# A nanobody against a SnoaL-like domain protein

The surface covered by this nanobody was a patchwork of helix, strand and loop on a SnoaL-like domain protein from Crateriforma conspicua. Every structure and binding outcome described here was computed rather than measured.

Target sequence: MNEAEVKATVDRFIDAWNAKDLASFAECFVEDGDFVNVVAQKAEGSDAIAKMHKHAFETVQSKSTLSLERLDIRELSDRLAGVDFWWKVVGSVSPEGEPMPERTGLIYFVIDSDEGKIVSGRNADYSEKRY

Starting nanobody: QVQLQESGGGLVQAGGSLRLSCVASGRIFGSPYLVWFRQAPGKERKFVAAIFLGYTYYAESVKGRFTISRDNAKNTVHLQMNSLKPEDTAVYYCHSYDYFLGDSYWGKGTQVTVSS

Modelled complex:
Amino acid sequence: MNEAEVKATVDRFIDAWNAKDLASFAECFVEDGDFVNVVAQKAEGSDAIAKMHKHAFETVQSKSTLSLERLDIRELSDRLAGVDFWWKVVGSVSPEGEPMPERTGLIYFVIDSDEGKIVSGRNADYSEKRY
Amino acid sequence: QVQLQESGGGLVQAGGSLRLSCVASGRIFGSPYLVWFRQAPGKERKFVAAIFLGYTYYAESVKGRFTISRDNAKNTVHLQMNSLKPEDTAVYYCHSYDYFLGDSYWGKGTQVTVSS
Repeated sequence: MNEAEVKATVDRFIDAWNAKDLASFAECFVEDGDFVNVVAQKAEGSDAIAKMHKHAFETVQSKSTLSLERLDIRELSDRLAGVDFWWKVVGSVSPEGEPMPERTGLIYFVIDSDEGKIVSGRNADYSEKRY
Repeated sequence: QVQLQESGGGLVQAGGSLRLSCVASGRIFGSPYLVWFRQAPGKERKFVAAIFLGYTYYAESVKGRFTISRDNAKNTVHLQMNSLKPEDTAVYYCHSYDYFLGDSYWGKGTQVTVSS
């Protein structure tokens, strides 16, 4: 498992998310990757994963910034890493344009370090009101 | 198709309370944005309260008097309205936005009338 490529893969995810660029965001994932968002919706396939984020990028997250709080990398195999990606988002707005407080959470990624792409993502928000 | 149905409206004396409910037919659980709007006779529809990603938001005119909540097990959103004023008289609409699909859903409304 190539740790430098795992870190580079995470950096590309952060950059694509912050650019709000669907094409770059889709490219972060393997074609048949999957992702579960903070409201337990699942997208299967890199294009569906990007589509899942489209409206949020255009509205409530359009001016927000995602940053890395903490990154824990665990070797799963010669090519696969399990990654705890502890995130913070600032600058989100409600659909009515009201400022939201900062949010924190965790995505668990499975990353293919040979491909430099995300295989699977599972996102959790720590908000006490998340359900 | 998702349909929203409001209930709990009625006639109440000033200072009284009502609890509105919005029940969805179909699947809107997991929706990150749930909103109540209201429309007084001859006026524009106005924002009342919202839940977005577990956070609650209120119009200034209702802060401290109204509370929005959701019950995912019953696929229901509530608006608890306390210390009601004649100015709260309106048709109250439930609204849901699924930002995964970009879909927007509106209820038919429930009448609230607050008498002096």

Numbering is sequential along each chain rather than by an antibody scheme. The target's patch included helical Met52, His55 and Ala56, strand residues such as Asn37, Arg103 and Asp125, and loops around Val39, Val60 and Met100. Each variant was made from the incumbent, the best design up to that point, and compared with it.

## 1. Y57W

The starting nanobody had no reliable pose, so the contacts of its CDR2 residue Tyr57 were unknown. With tryptophan there, computed binding went up, and the variant became the incumbent. Trp57 lay against the target's Met100 and Pro101, whose nonpolar surfaces probably suited the broader ring.

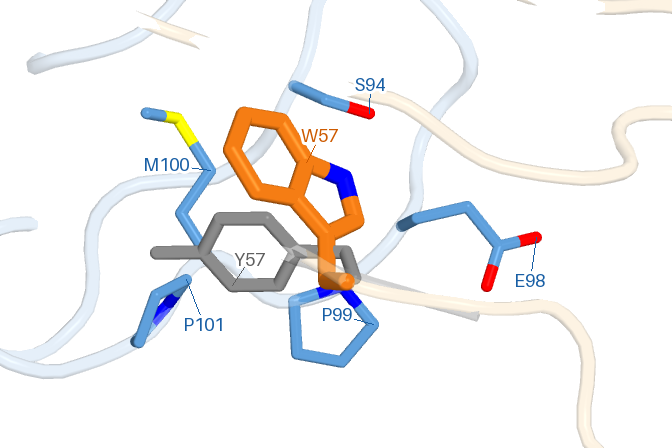
Y57W near target Met100 and Pro101, with the old binder laid onto the new pose; old side chains are gray, new ones orange and target residues blue. These views use one predicted model apiece and draw its polar contacts as dashes; the text counts only contacts that most of the models share.

## 2. F100Y+L101T

In CDR3, Phe100 rested on the target's Val38 and Val39, while Leu101 grazed Gln41 and His55. The pair came out ahead in the prediction and was carried forward. Tyr100 kept both valines and reached Asn37 and Met52; Thr101 remained peripheral. A hydroxyl-bearing ring plausibly fitted this partly polar site, although neither change was tested alone.

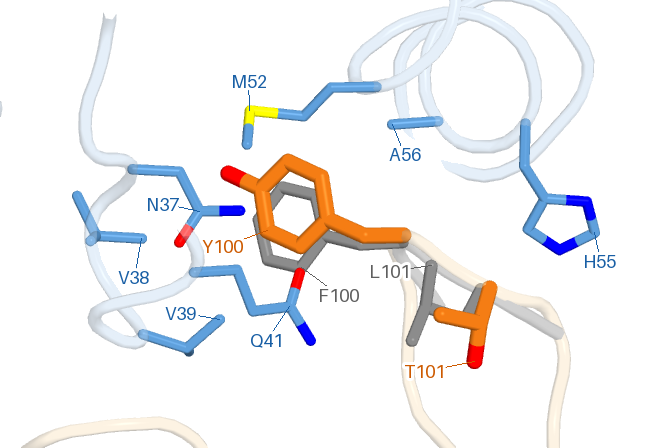
F100Y+L101T beside target Asn37, Val38, Val39, Gln41, Met52 and His55.

## 3. Y97L

The binder's Tyr97, in CDR3, hydrogen-bonded to the target's His55 and leaned on Pro95. Leucine was predicted to weaken binding and was discarded. It still touched Pro95 but could not bond to the histidine, the likely cost. Elsewhere, binder Tyr55 gained packing on Asp125 and Tyr100 lost Val38.

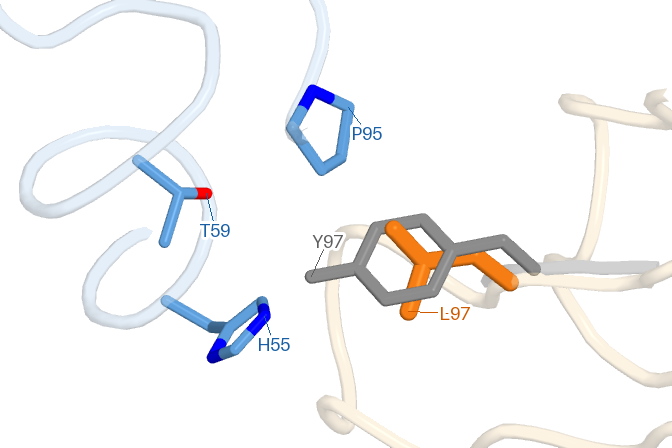
Y97L with target His55, Thr59 and Pro95.

## 4. P32S

Pro32, in CDR1, made no consistent contact with the target. Serine raised computed binding and joined the incumbent. It made no lasting contact either, but its neighbors rearranged: Ser31 met target Val39, and Tyr33 met Val60 and Met100. Hydrogen bonds from Tyr33 to target Glu96 and from Asp98 to target Gln41 disappeared, as did Tyr100's contact with Val38. Removing proline's backbone constraint may have let the loop settle better.

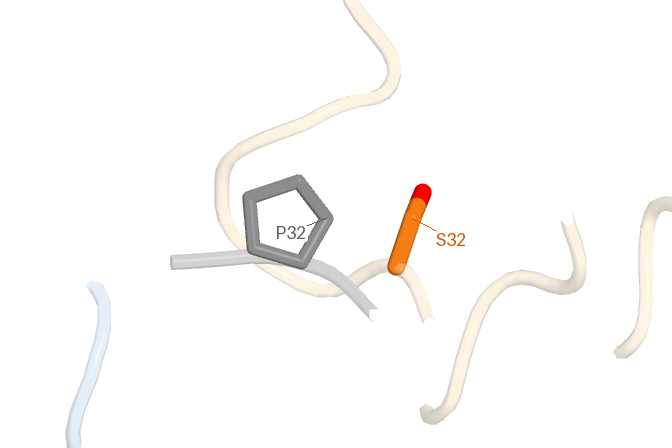
P32S, with no target residue close enough to be drawn.

## 5. G30Y

Gly30 of CDR1 only brushed the target's Val39. Tyrosine left computed binding about level, and the incumbent stood. The ring did pack against Val39, but this extra contact apparently added little.

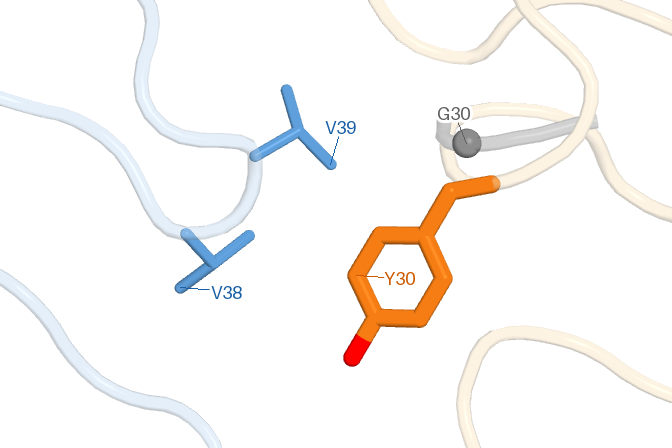
G30Y next to target Val38 and Val39.

## 6. L53Y+Y97K

Leu53 of CDR2 lay against the target's Asp125, and Tyr97 engaged His55 and Pro95. This variant came out far behind in the prediction and was dropped. Tyr53 added contact with Val38, while Lys97 kept Pro95 but not the His55 bond. Hydrogen bonds from binder Tyr55 to Asp125, Tyr100 to Asn37 and the Gly102 backbone to His55 also vanished. The disrupted polar network probably mattered, but the blame could not be divided between the changes.

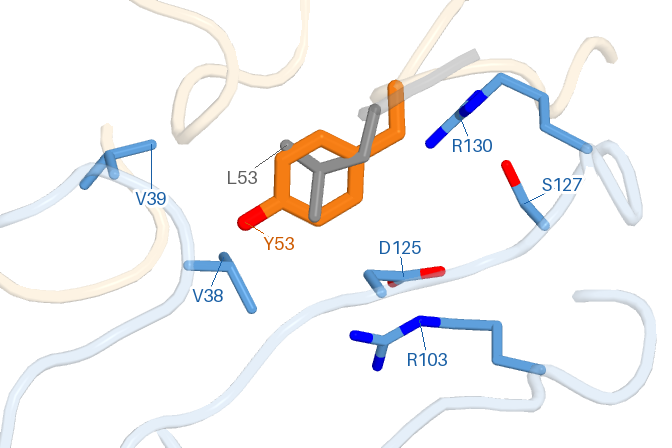
L53Y among target Val38, Val39, Arg103 and Asp125.

## 7. Y99L

Tyr99 of CDR3 packed against the target's Ala56, Val60 and Gln61, and hydrogen-bonded to that glutamine. Computed binding fell steeply with leucine, so tyrosine stayed. Leu99 retained Ala56 and Val60 but lost Gln61. Binder Tyr97 gained a bond to Thr59, while those from Tyr100 to Asn37 and Gly102 to His55 broke, suggesting that Tyr99 helped position the whole loop.

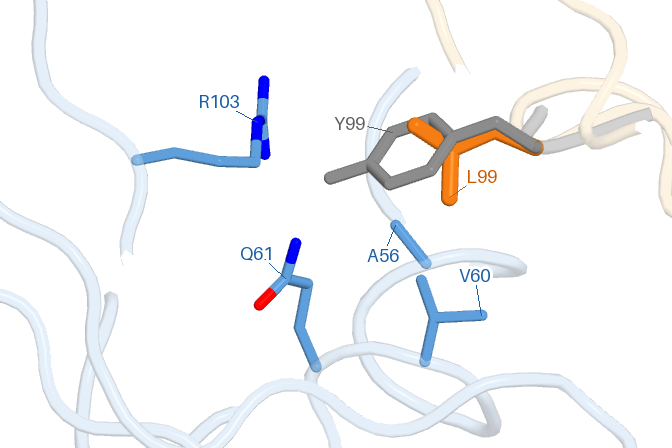
Y99L facing target Ala56, Val60 and Gln61.

## 8. Y33M+D103E

Tyr33 of CDR1 touched the target's Val60, Ser94, Pro95 and Met100; Asp103 of CDR3 had no regular partner. Together the changes were predicted to strengthen binding, and both were kept. Met33 held the same contacts except Ser94, and Glu103 remained unengaged. Flexible methionine may have fitted the nonpolar cluster better, though its contribution was not isolated.

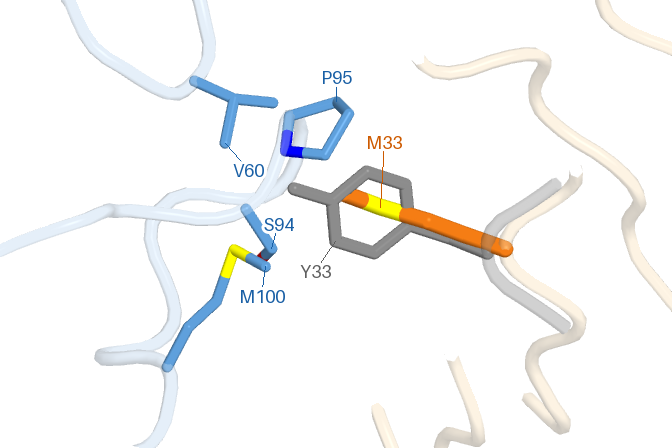
Y33M amid target Val60, Ser94, Pro95 and Met100.

## 9. S104D

Ser104 of CDR3 had no stable contact with the target. Aspartate made no appreciable difference to predicted binding and was not adopted. It too found no partner, which probably explained why the added charge was tolerated.

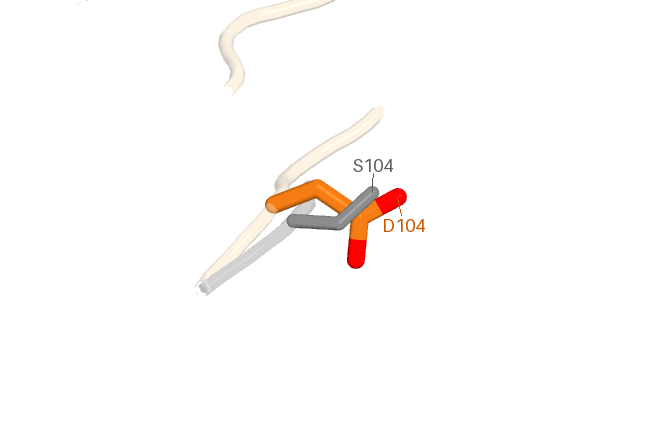
S104D, with no target residue near enough to appear.

## 10. G54L

Gly54 of CDR2 skimmed the target's Ser127 and Lys129. With leucine, the prediction was essentially a tie, and glycine remained. Leu54 reached target Tyr126 and Arg130, but binder Phe52 lost contact with Arg103, so gain and loss may have canceled.

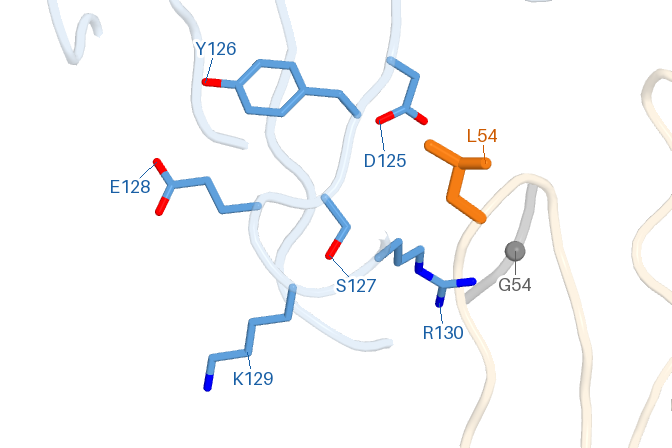
G54L alongside the target stretch from Asp125 to Arg130.

## 11. Y99T

The binder's Tyr99, which spanned Ala56, Val60 and Gln61 on the target, was shortened to threonine. The variant finished well behind in the prediction and was set aside. Thr99 touched only Val60, its hydroxyl presumably too near the backbone to reach Gln61. New contacts from binder Met33, Tyr55 and Tyr97 did not compensate.

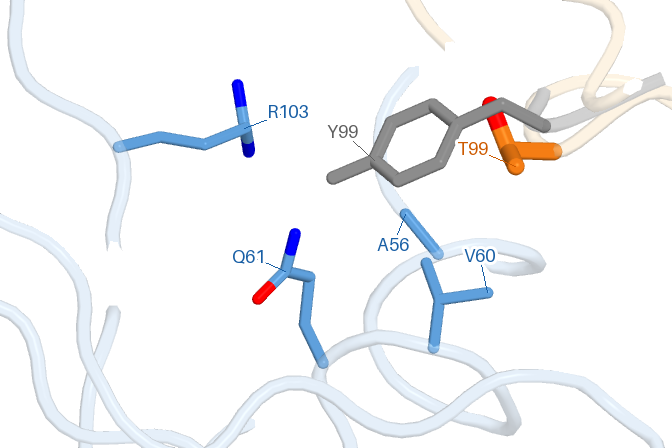
Y99T opposite target Ala56, Val60 and Gln61.

## 12. G54D+G102S

The binder's Gly54 lay at the fringe of target Ser127 and Lys129, while Gly102 of CDR3 bonded through its backbone to His55. Computed binding dropped sharply, and neither change was retained. Asp54 found no steady partner, whereas Ser102 both bonded to and packed on His55. These contacts did not explain the loss; either position might have suffered from a new side chain or reduced backbone freedom.

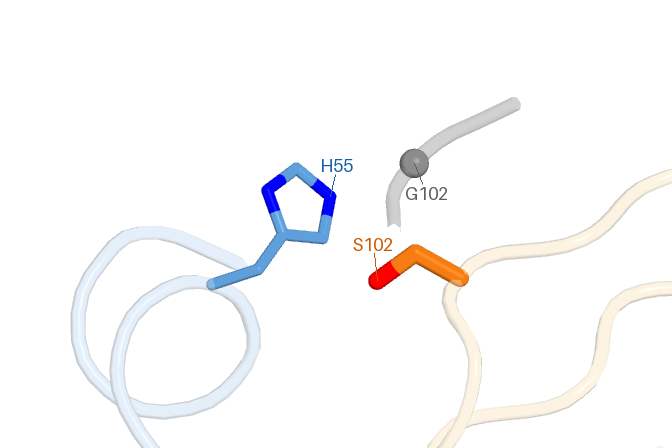
G102S beside target His55.

## 13. T101S+E103D

In CDR3, Thr101 made only glancing contact with the target's His55, and Glu103 had no consistent partner. Shortening both was predicted to weaken binding, leaving the incumbent in place. Their contacts were unchanged and binder Tyr97 gained a bond to Thr59, so the interface offered no clear explanation.

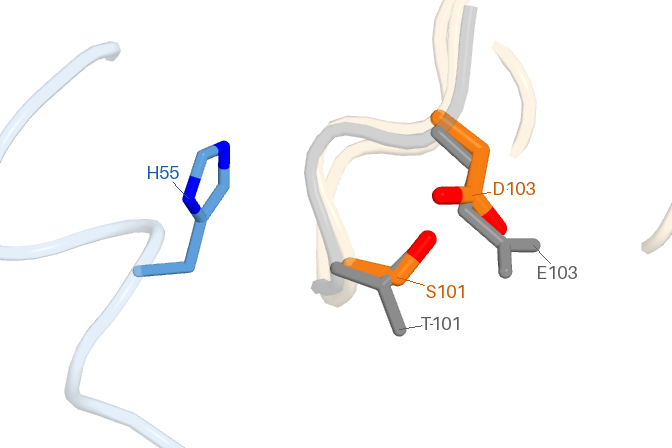
T101S+E103D, with target His55 drawn.

## 14. L53N

In the incumbent, Leu53 sat loosely among the target's Val38, Val39, Arg103, Asp125 and Ser127. Asparagine sent computed binding far down and was rejected. The loss came despite a hydrogen bond from Asn53 to Asp125 and new packing of binder Trp57 on Ser94. Perhaps that bond could not repay the removal of water from an amide beside the valines.

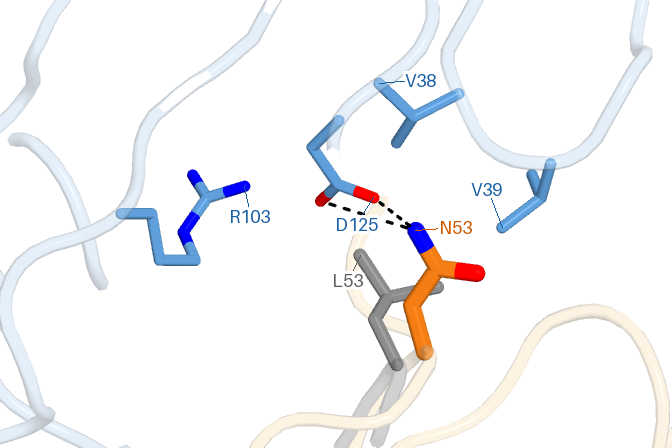
L53N near target Val38, Val39, Arg103 and Asp125.

## 15. Y100M

The binder's Tyr100 by now hydrogen-bonded to target Asn37 and packed on Asn37, Val39 and Met52. Methionine was predicted to weaken binding greatly and was not kept. It touched Gln41 and Met52 but lost Asn37 and Val39. Binder Tyr97 and Gly102 both lost their bonds to His55, with Tyr97 turning to Thr59. The rigid ring and its hydroxyl had probably steadied CDR3.

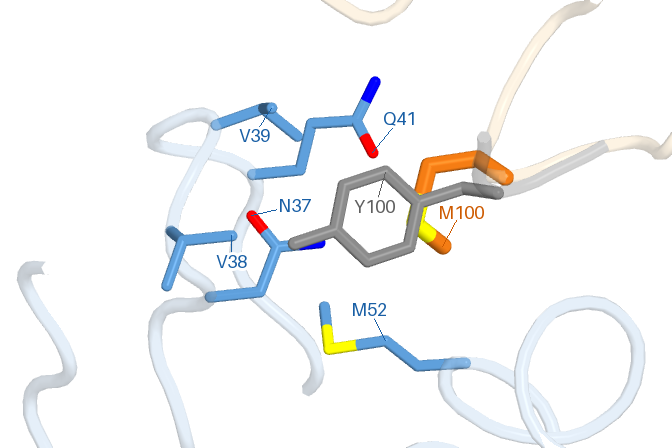
Y100M with target Asn37, Val39, Gln41 and Met52.

## 16. Y99F

This change removed just the hydroxyl from binder Tyr99, the residue that covered target Ala56 and Val60 and bonded to Gln61. Computed binding went down heavily, and the incumbent held. Phe99 preserved all the packing and added target Met100, but formed no hydrogen bond. Together with the leucine and threonine results, this pointed to the Gln61 bond as a key interaction.

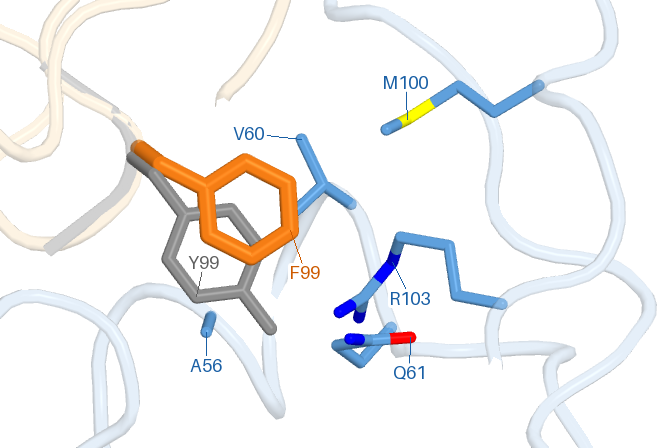
Y99F against target Ala56, Val60, Gln61 and Met100.

## 17. Y97I+Y99Q

The binder's Tyr97 engaged target His55 and Pro95, and Tyr99 engaged Ala56, Val60 and Gln61. Replacing both put the variant far behind in the prediction, and it was discarded. No trustworthy pose emerged, so new contacts could not be assigned. Removing both rings and their hydroxyls probably left CDR3 poorly anchored.

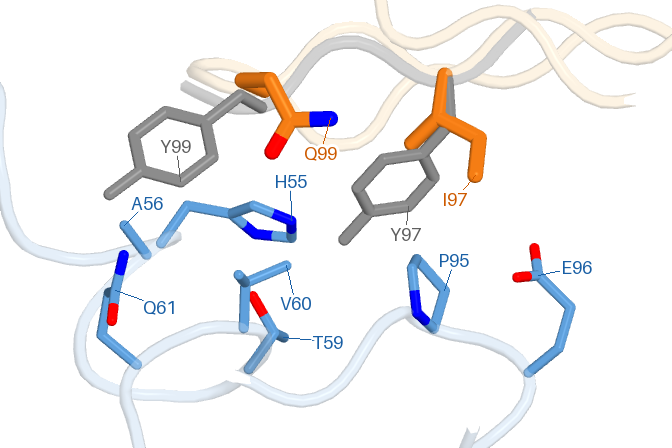
Y97I+Y99Q laid onto the incumbent's pose, near target His55, Ala56, Val60, Gln61 and Pro95.

## What the predictions favor

The best design was variant 8, carrying P32S+Y33M+Y57W+F100Y+L101T+D103E. It came out far ahead of the start in predicted binding, with a confidently modelled interface.

Final nanobody: QVQLQESGGGLVQAGGSLRLSCVASGRIFGSSMLVWFRQAPGKERKFVAAIFLGYTWYAESVKGRFTISRDNAKNTVHLQMNSLKPEDTAVYYCHSYDYYTGESYWGKGTQVTVSS

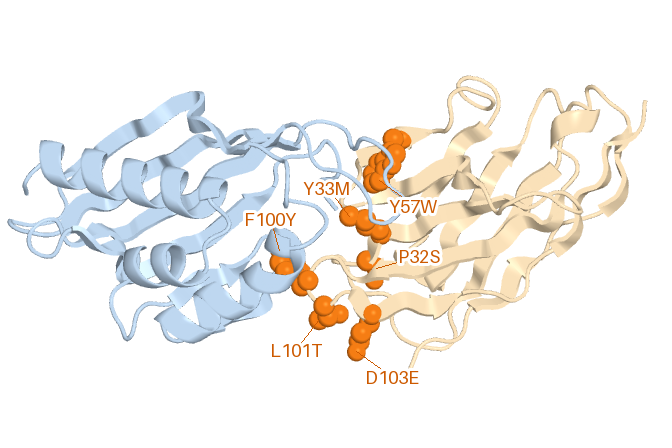
The final complex, with the target pale blue, the binder pale orange and side chains that differ from the start as orange spheres.

Above all, the predictions favored tyrosines in CDR3 that combined packing with a hydrogen bond: binder Tyr97 to target His55, Tyr99 to Gln61 and Tyr100 to Asn37. The backbone of binder Gly102 also held His55.

Nonpolar side chains suited the target's Val60, Pro95, Met100 and Pro101, which were covered by binder Met33, Phe52 and Trp57. Binder Tyr55 bonded to Asp125 and the Thr104 backbone, Ser31 rested on Val39, and framework Phe37 and Phe47 met Glu96 and Glu98, though Ser31, Tyr55 and the phenylalanines were never varied. Serine was preferred to proline at binder position 32, and leucine to asparagine at 53.

The predictions argued against replacing those CDR3 tyrosines, even with phenylalanine at 99, and against the paired changes G54D+G102S and T101S+E103D. Extra bulk at binder positions 30 or 54, or a negative charge at 104, brought no computed benefit.